Engineer: The starting design is an antibody Fv against a copper-binding metallochaperone from Cyanophyceae.

The target sequence is: MEFTITVPTIACEVCGQTITKAIQNHDQKAQVAVDIPSKVVSIQTTLSETALKNIITEAGHTPA

The starting design is: VH: QVQLQQSGPRLVRPSQTLSLTCAISGDSVTKLSALWNWIRQSPSRGLEWLGYTIYIDKWQNDYAVSVKSRITVNPDTSRNQFTLQLNSVTPEDTALYYCARWKGAGPFDYWGQGTLVTVSS VL: QSALTQPASVSGSPGQSITISCTGTSSNVGYVDAVSWYQQHPDKAPKVLLYYVNKRISGVSSRFSGSKSGNTASLTISGLQAEDQADYHCSSLTSTEFVVFGGGTKLTVL

Computed backbone of the complex, before any changes:
């Protein structure tokens, strides 16, 4: 499953690393790419979109 | 409830190293998305961010350009604390020093009580 | 020179509304909606009031509100009260460094 989630609170490399690590803690094989200028997270995972948004929120970010 | 408790000497001589400690309760220094920061305040410069440490599979740091050559922020997982080391201090480093947590995309939501450090002969 | 410009002081009477400005550049205030406001009473650590321009921390009165237009953010305090007398600091994430602060504003309630 492939997802594209806009996360307007992304501002720096550490933001992207935090989100990536949070997702991979729930699915170790997830492929995560963060584009900081566009604030877009692209994810290949077995997780649901609802689960992804909850994970991002718990990491201190706000998914759109 | 997260609490940050600061400790360290209040008088430092020029050219020496300023060292401060921030002990964390109610949270972990390795908490994902938590940046553990030092910020100082002086009448002439106001609030000034100095640097942080964060754990993401390894310890990572970022420092303000103005102090980057002299600063180190070190975690201590066993004591659940982190320290500021500022080398080669001058009277310009006299300030009220705070530790503070930044979580996720901010803000600085928990602050230590502050430590006034005077750099003087 | 602080990276963000705030008025050095503002004053108001009880019951009035006041606004404190925080002006930066496209590299900070204009970069993302990540402006925060801190209240600091004498001899106390700063306490966050607002983040993300206009989000209030739990327990903060709705008398405190925030806005942003272009490179300028604003804190508005309505129904001014004596305990609002304090220093107010803005901060912003930046595209080049982590966080910068304004120079601070002393609010006097007359």
């Amino acid at each position: 499953m492939e997802f594209t989630i806009t996360v307007p609170t992304i501002a720096c490399e550490v933001c992207g690393q935090t989100i990536t690590k949070a997702i991979q803690n729930h699915d170790q094989k997830a492929q995560v790419a963060v584009d900081i200028p566009s604030k877009v997270v692209s994810i290949q995972t077995t997780l649901s979109e609802t689960a992804l948004k909850n994970i991002i929120t718990e990491a201190g970010h706000t998914p759109a | 409830q997260v609490q940050l408790q600061q400790s360290g000497p209040r008088l430092v001589r020029p050219s020496q190293t300023l060292s401060l400690t921030c002990a964390i309760s109610g949270d972990s220094v390795t908490k994902l998305s938590a940046l553990w920061n030092w910020i100082r305040q002086s009448p002439s410069r106001g609030l000034e961010w100095l640097g942080y440490t964060i754990y993401i599979d390894k310890w990572q740091n970022d420092y303000a350009v103005s102090v980057k050559s002299r600063i180190t922020v070190n975690p201590d997982t066993s004591r659940n604390q982190f320290t500021l080391q500022l080398n080669s201090v001058t009277p310009e480093d006299t300030a009220l020093y705070y530790c503070a947590r930044w979580k996720g995309a901010g803000p600085f939501d928990y602050w230590g009580q502050g430590t006034l450090v005077t750099v003087s002969s | 020179q602080s990276a963000l410009t705030q008025p050095a002081s503002v004053s108001g009477s009880p019951g009035q509304s006041i606004t404190i400005s925080c002006t930066g550049t496209s590299s900070n205030v204009g970069y993302v909606d990540a402006v925060s406001w801190y209240q600091q009473h004498p001899d106390k650590a700063p306490k966050v009031l607002l983040y993300y321009v206009n989000k209030r921390i739990s327990g903060v009165s709705s008398r405190f509100s925030g806005s942003k237009s272009g490179n300028t953010a604003s804190l508005t305090i309505s129904g001014l009260q004596a305990e609002d007398q304090a220093d107010y600091h803005c901060s912003s994430l930046t595209s080049t460094e982590f966080v910068v602060f304004g120079g601070g504003t002393k609010l006097t309630v007359l």

How does it sit?

Analyst: H: and L: mark the binder's heavy and light chains, target residues have no prefix, and numbering is sequential along each chain. The heavy chain covers a helical face, with H:L32 against T18, K21 and A22, H:I54 against V14, and H:I56 against Q17 and K21. H:D57 forms a salt bridge with K21, and H:Q60 hydrogen-bonds to Q17. H:S33, H:A105 and L:Y31 bond to the backbones of A59, G60 and A11 respectively, while L:Y52 rests on T9. All structures here are computed, and each effect comes from a prediction model's assessment of the interface rather than a measurement.

Engineer: What happens with H:I56N + L:V32M?

Analyst: H:I56 lies against Q17 and K21, while L:V32 grazes I10 and K39. Computed binding goes down sharply. The model cannot place this mutant reliably. Losing a hydrophobic contact on the helix may matter, but either substitution could be responsible.

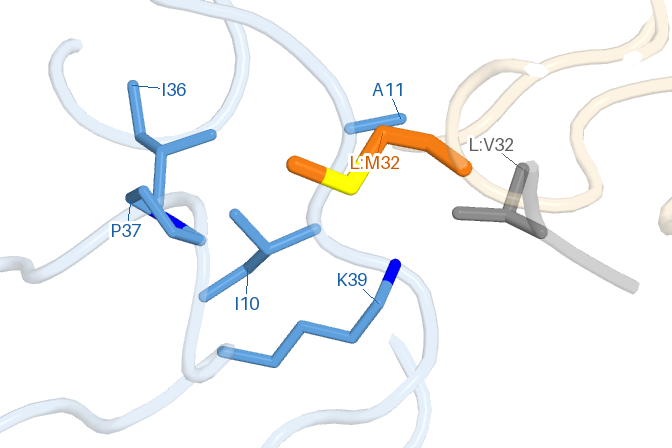
L:V32M near target I10, A11 and K39, with the old side chain gray, the new one orange and target residues blue. Throughout, dashed lines are the polar contacts of just the one model drawn; the text goes by what most predictions agree on, which may be fewer bonds.

Engineer: And L:Y52W?

Analyst: This CDR-L2 tyrosine rests on T9, in a target loop. The mutant outperforms in silico and becomes the template. Tryptophan meets the same threonine, and its broader ring probably covers it better.

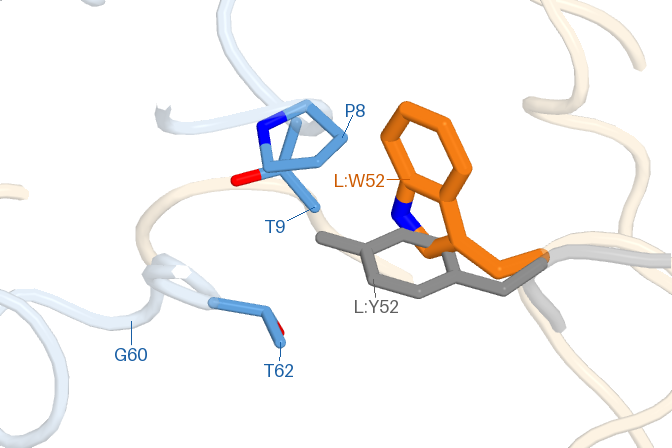
L:Y52W beside target P8, T9, G60 and T62.

Engineer: What about H:S33Q?

Analyst: The CDR-H1 serine sits against A59 and hydrogen-bonds to its backbone. The mutant is less likely to bind than the template, by the model. Glutamine still touches A59 but bonds to the E58 backbone instead, suggesting that serine's short reach suits this spot.

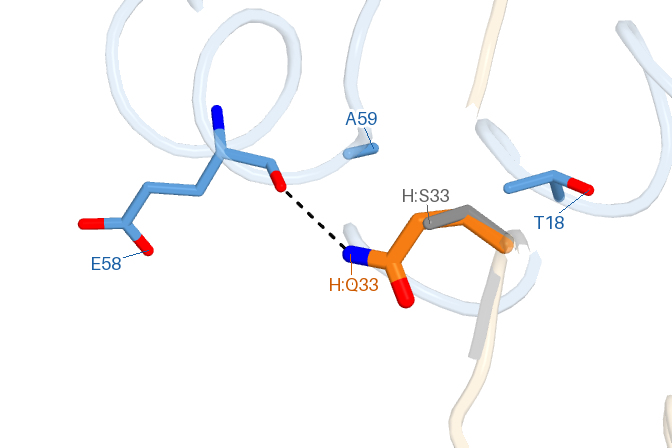
H:S33Q with target T18, E58 and A59.

Engineer: How does H:K103F + L:V29I + L:W52Y fare?

Analyst: H:K103 in CDR-H3 only brushes E58 and G60, L:V29 has no lasting target contact, and L:W52 covers T9. Computed binding goes up, and all three substitutions carry forward. H:F103 settles against A59 and G60, L:I29 stays off the target, and the restored tyrosine keeps T9. A ring lying over two small residues is a plausible source of the gain, though this mutant does not isolate it.

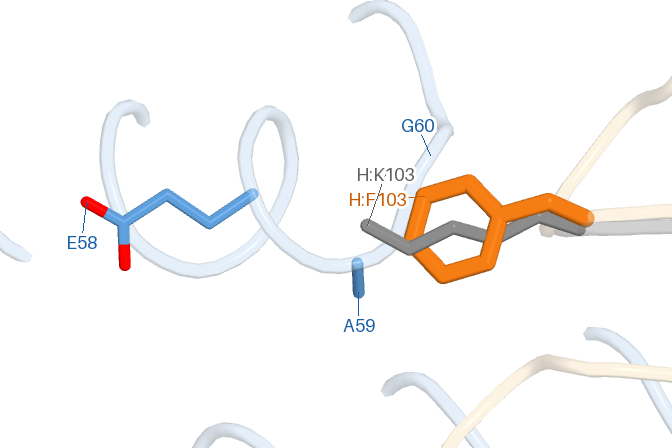
H:K103F beside target E58, A59 and G60.

Engineer: What does L:Y52W + L:F98E do?

Analyst: L:Y52 touches T9, and L:F98 in CDR-L3 has no regular partner on the target. The pair is predicted to stabilize the complex and becomes the template. Tryptophan stays on T9, and L:E98 remains out of steady contact. Its neighbor L:E97 now meets C12 and bonds to the E13 backbone, while L:Y31 loses its bond to A11. Tryptophan helps alone in the earlier background, and the glutamate may add to that by shifting its loop.

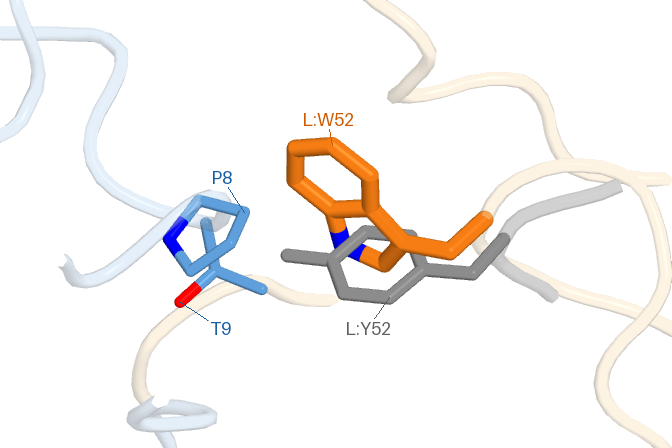
L:Y52W next to target P8 and T9.

Engineer: And H:L32W + H:I54L + L:Y31L?

Analyst: H:L32 nestles against T18, K21 and A22, H:I54 now just skims V14 and T18, and L:Y31 has no persistent contact. This mutant underperforms the template in silico by a wide margin. H:W32 trades K21 for A59, H:L54 presses on V14, L:L31 stays clear, and H:A105 gains H61. The bulky tryptophan may disturb the fit along the helix, but the three effects cannot be separated.

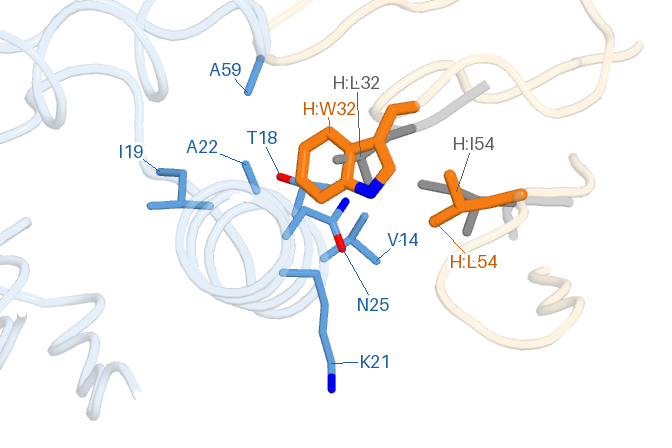
H:L32W + H:I54L among target V14, T18, K21, A22 and A59.

Engineer: What about H:L32D + H:Q60L?

Analyst: The leucine covers T18, K21 and A22, and the CDR-H2 glutamine hydrogen-bonds to Q17. Computed binding goes down. H:D32 makes a salt bridge with K21 and a hydrogen bond to N25, and H:A105 reaches H61, but H:L60 hardly meets Q17. The new polar contacts probably fail to repay the lost packing and glutamine bond.

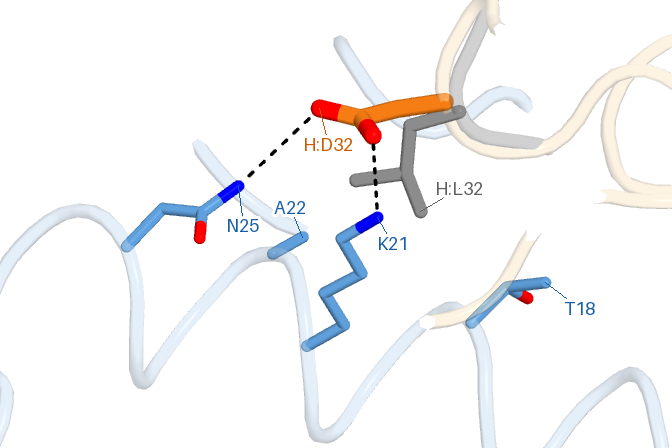
H:L32D with target T18, K21, A22 and N25.

Engineer: What comes of H:G104M?

Analyst: This CDR-H3 glycine lightly touches A59, G60 and H61. The substitution is predicted to destabilize the complex severely. Methionine lies against A59 and G60, but H:S33 and H:F103 lose their packing on A59, and H:I56 loses T18. A side chain here seems to wedge the surfaces apart.

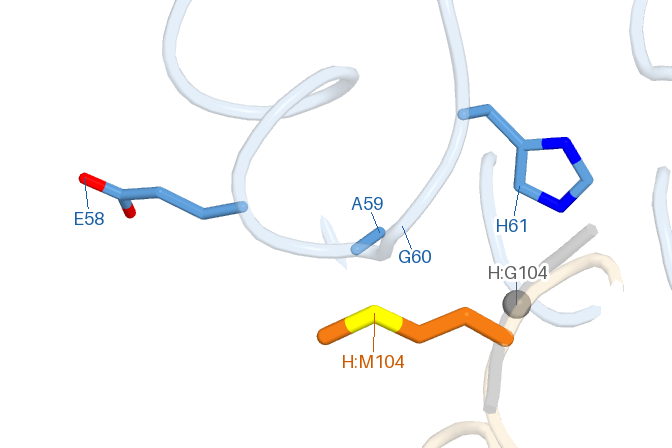
H:G104M beside target E58, A59, G60 and H61.

Engineer: How about H:S33Y?

Analyst: The serine holds A59 through packing and a bond to its backbone. The mutant underperforms in silico. Tyrosine spreads over T18, A22 and A59 without that bond, and H:A105 gains H61, while H:L32 loses T18, K21 and A22. The ring apparently displaces its own neighbor.

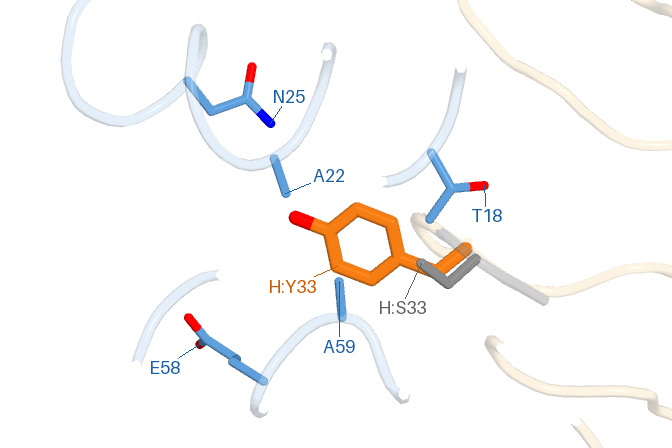
H:S33Y among target T18, A22 and A59.

Engineer: And H:A105T?

Analyst: The CDR-H3 alanine touches T9 and shares a backbone-to-backbone hydrogen bond with G60. By the model, the mutant is far less likely to bind. Yet threonine keeps both interactions, adding H61 and another bond to the G60 backbone, and L:V32 gains A11. The contacts do not explain this result.

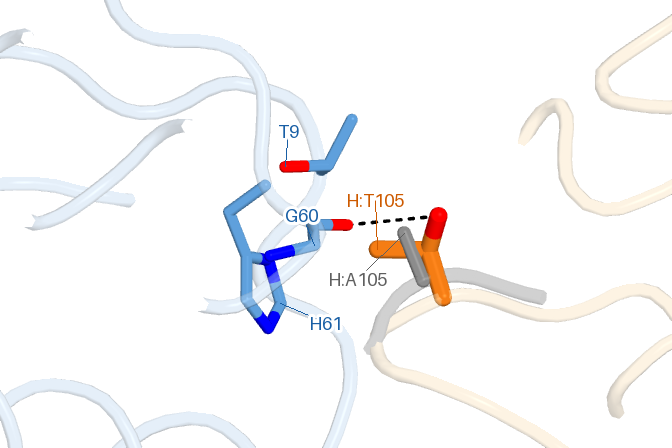
H:A105T with target T9, G60 and H61.

Engineer: What is predicted for H:I56H + H:G104L?

Analyst: In this template, H:I56 spans V14, Q17 and T18, and H:G104 skims A59, G60 and H61. Computed binding drops steeply, and no dependable pose emerges. Crowding at H:104 would agree with the methionine mutant, although histidine could also spoil the hydrophobic contact on the helix.

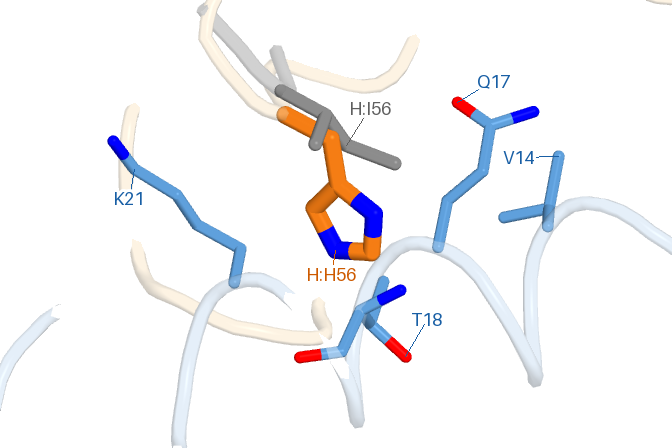
H:I56H laid onto the template's pose, near target V14, Q17, T18 and K21.

Engineer: What about H:L32P + H:Y52I?

Analyst: H:L32 rests on T18, K21 and A22, while H:Y52 in CDR-H2 grazes V14. The pair is predicted to destabilize the complex greatly. Neither new residue keeps a consistent target contact, though H:L35 picks up V14. Proline gives up the leucine's packing and may bend CDR-H1, but the missing tyrosine could contribute too.

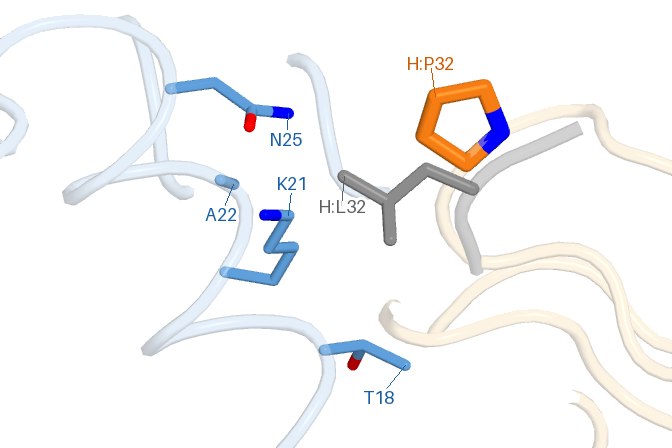
H:L32P near target T18, K21, A22 and N25.

Engineer: And H:D57E + L:V32L?

Analyst: H:D57 in CDR-H2 lies against K21 and pairs with its charge, and L:V32 brushes K39. Computed binding is essentially unchanged, so the template stays. Glutamate preserves the salt bridge and packing, and L:L32 reaches A11, but H:I56 loses T18 and L:E97 loses its bond to E13. Either acid seems able to serve K21, with the other changes perhaps cancelling.

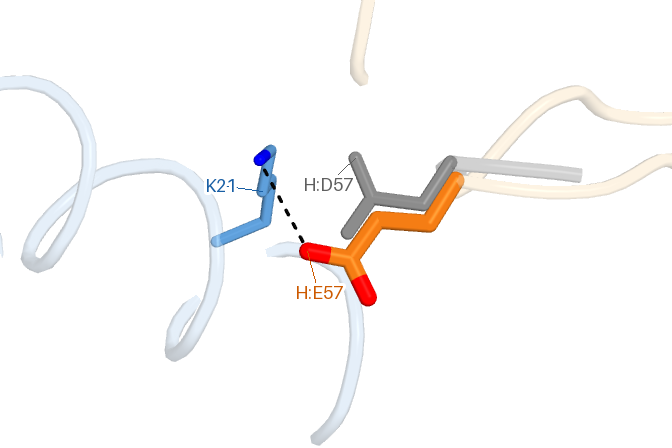
H:D57E beside target K21.

Engineer: How does H:G104H + H:A105H + L:V32Y fare?

Analyst: The glycine sits lightly by A59, G60 and H61, the alanine holds T9 and the G60 backbone, and the valine grazes K39. The mutant underperforms heavily in silico. Its placement is too uncertain to read contacts from. Two histidines probably overfill the space where CDR-H3 approaches the target, though the tyrosine's share is unknown.

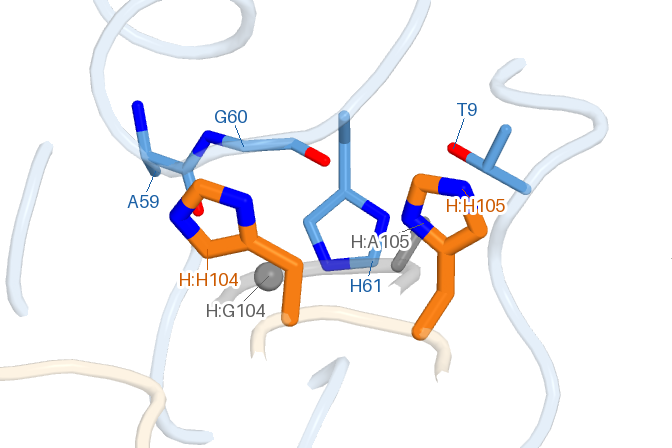
H:G104H + H:A105H with target T9, A59, G60 and H61.

Engineer: What does H:L32Y do?

Analyst: It replaces the leucine on T18, K21 and A22, and computed binding goes down. Tyrosine touches all three and adds hydrogen bonds to the T18 and A22 backbones, so the contacts alone give no explanation. Leucine's smaller, more flexible shape may simply fit this helix better.

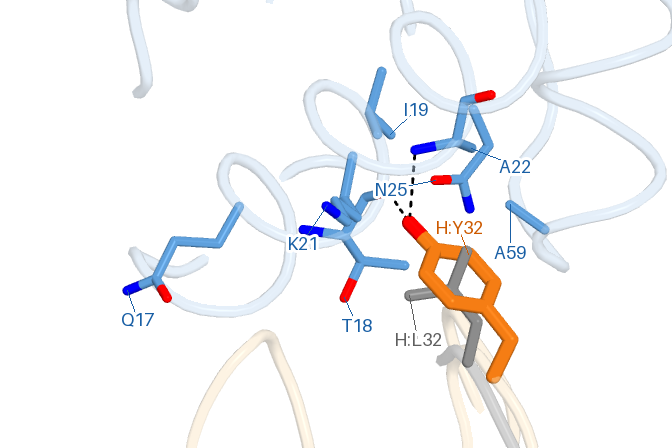
H:L32Y among target T18, K21, A22 and N25.

Engineer: And H:I54P?

Analyst: This CDR-H2 isoleucine makes only glancing contact with V14 and T18. The mutant is much less likely to bind, by the model. Proline still grazes V14, so little direct contact is lost. Its constrained backbone and missing amide hydrogen may distort the loop carrying H:I56 and H:D57.

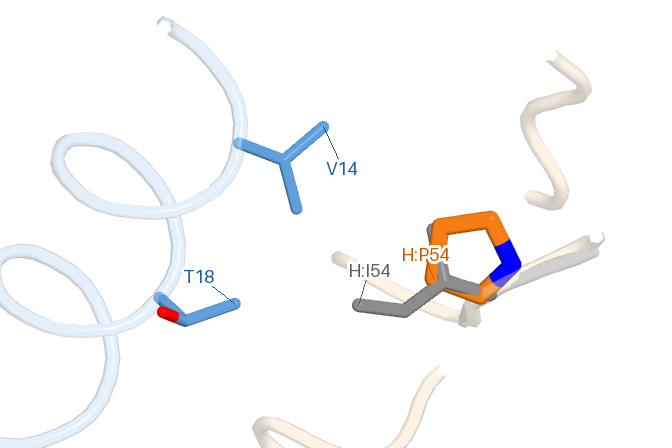
H:I54P near target V14 and T18.

Engineer: What about H:F103V?

Analyst: The phenylalanine lies across A59 and G60. Valine is predicted to destabilize the complex. It scarcely reaches either residue, and H:I56 loses T18. This single substitution supports the idea that the ring's broad surface matters here.

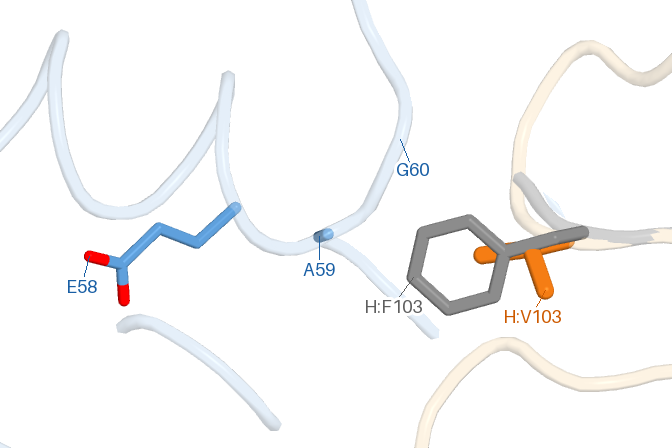
H:F103V beside target E58, A59 and G60.

Engineer: What happens with H:D57S + H:G104R?

Analyst: The aspartate forms the K21 salt bridge, and the glycine skims A59, G60 and H61. Computed binding goes far down, and the model settles on no trustworthy arrangement. Serine cannot pair with the lysine's charge, and arginine probably crowds CDR-H3, so both may contribute.

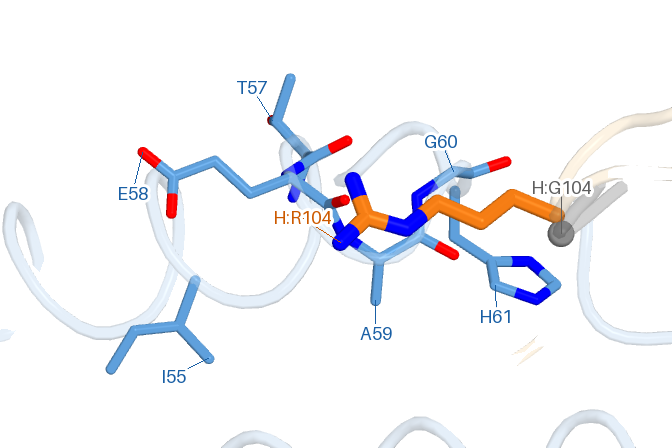
H:G104R laid onto the template's pose, near target E58, A59, G60 and H61.

Engineer: Which design comes out best overall?

Analyst: The template carrying H:K103F + L:V29I + L:Y52W + L:F98E. It far outperforms the starting design in silico, and its interface is predicted with confidence.

Its sequence is: VH: QVQLQQSGPRLVRPSQTLSLTCAISGDSVTKLSALWNWIRQSPSRGLEWLGYTIYIDKWQNDYAVSVKSRITVNPDTSRNQFTLQLNSVTPEDTALYYCARWFGAGPFDYWGQGTLVTVSS VL: QSALTQPASVSGSPGQSITISCTGTSSNIGYVDAVSWYQQHPDKAPKVLLYWVNKRISGVSSRFSGSKSGNTASLTISGLQAEDQADYHCSSLTSTEEVVFGGGTKLTVL

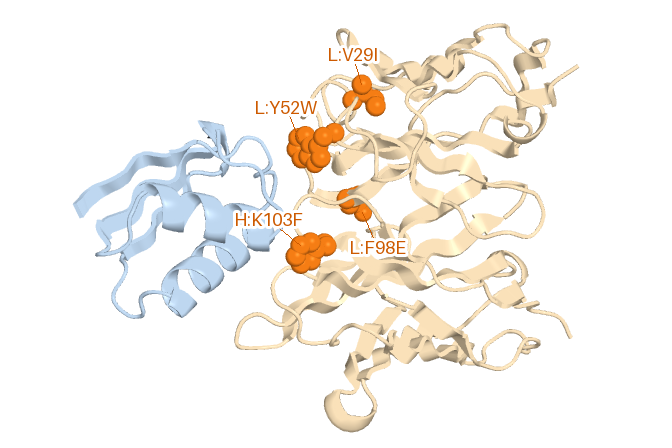
The whole final complex, with the target pale blue, the binder pale orange and side chains that differ from the start as orange spheres.

Engineer: What does this target want from a binder?

Analyst: Along the helix from V14 to A22, the predictions favor aliphatic side chains at H:L32 and H:I56, flanked by an acid at H:57 for K21 and a hydrogen-bonding H:Q60 for Q17, though the evidence for the latter three comes from contacts and combined substitutions. Around A59 and G60, they favor an aromatic H:F103 alongside small residues that let the target's backbone come close: H:S33, H:G104 and H:A105. On the light chain, they favor tryptophan at L:52 over T9, and the best design places L:E97 against C12 and E13.

They argue against enlarging H:33, H:104 or H:105, shrinking H:103 to valine, putting an aromatic ring at H:32, or introducing proline at H:54. Extra hydrogen bonds are no guarantee of better computed binding, and the predictions favor keeping the close fit of these small and aliphatic residues.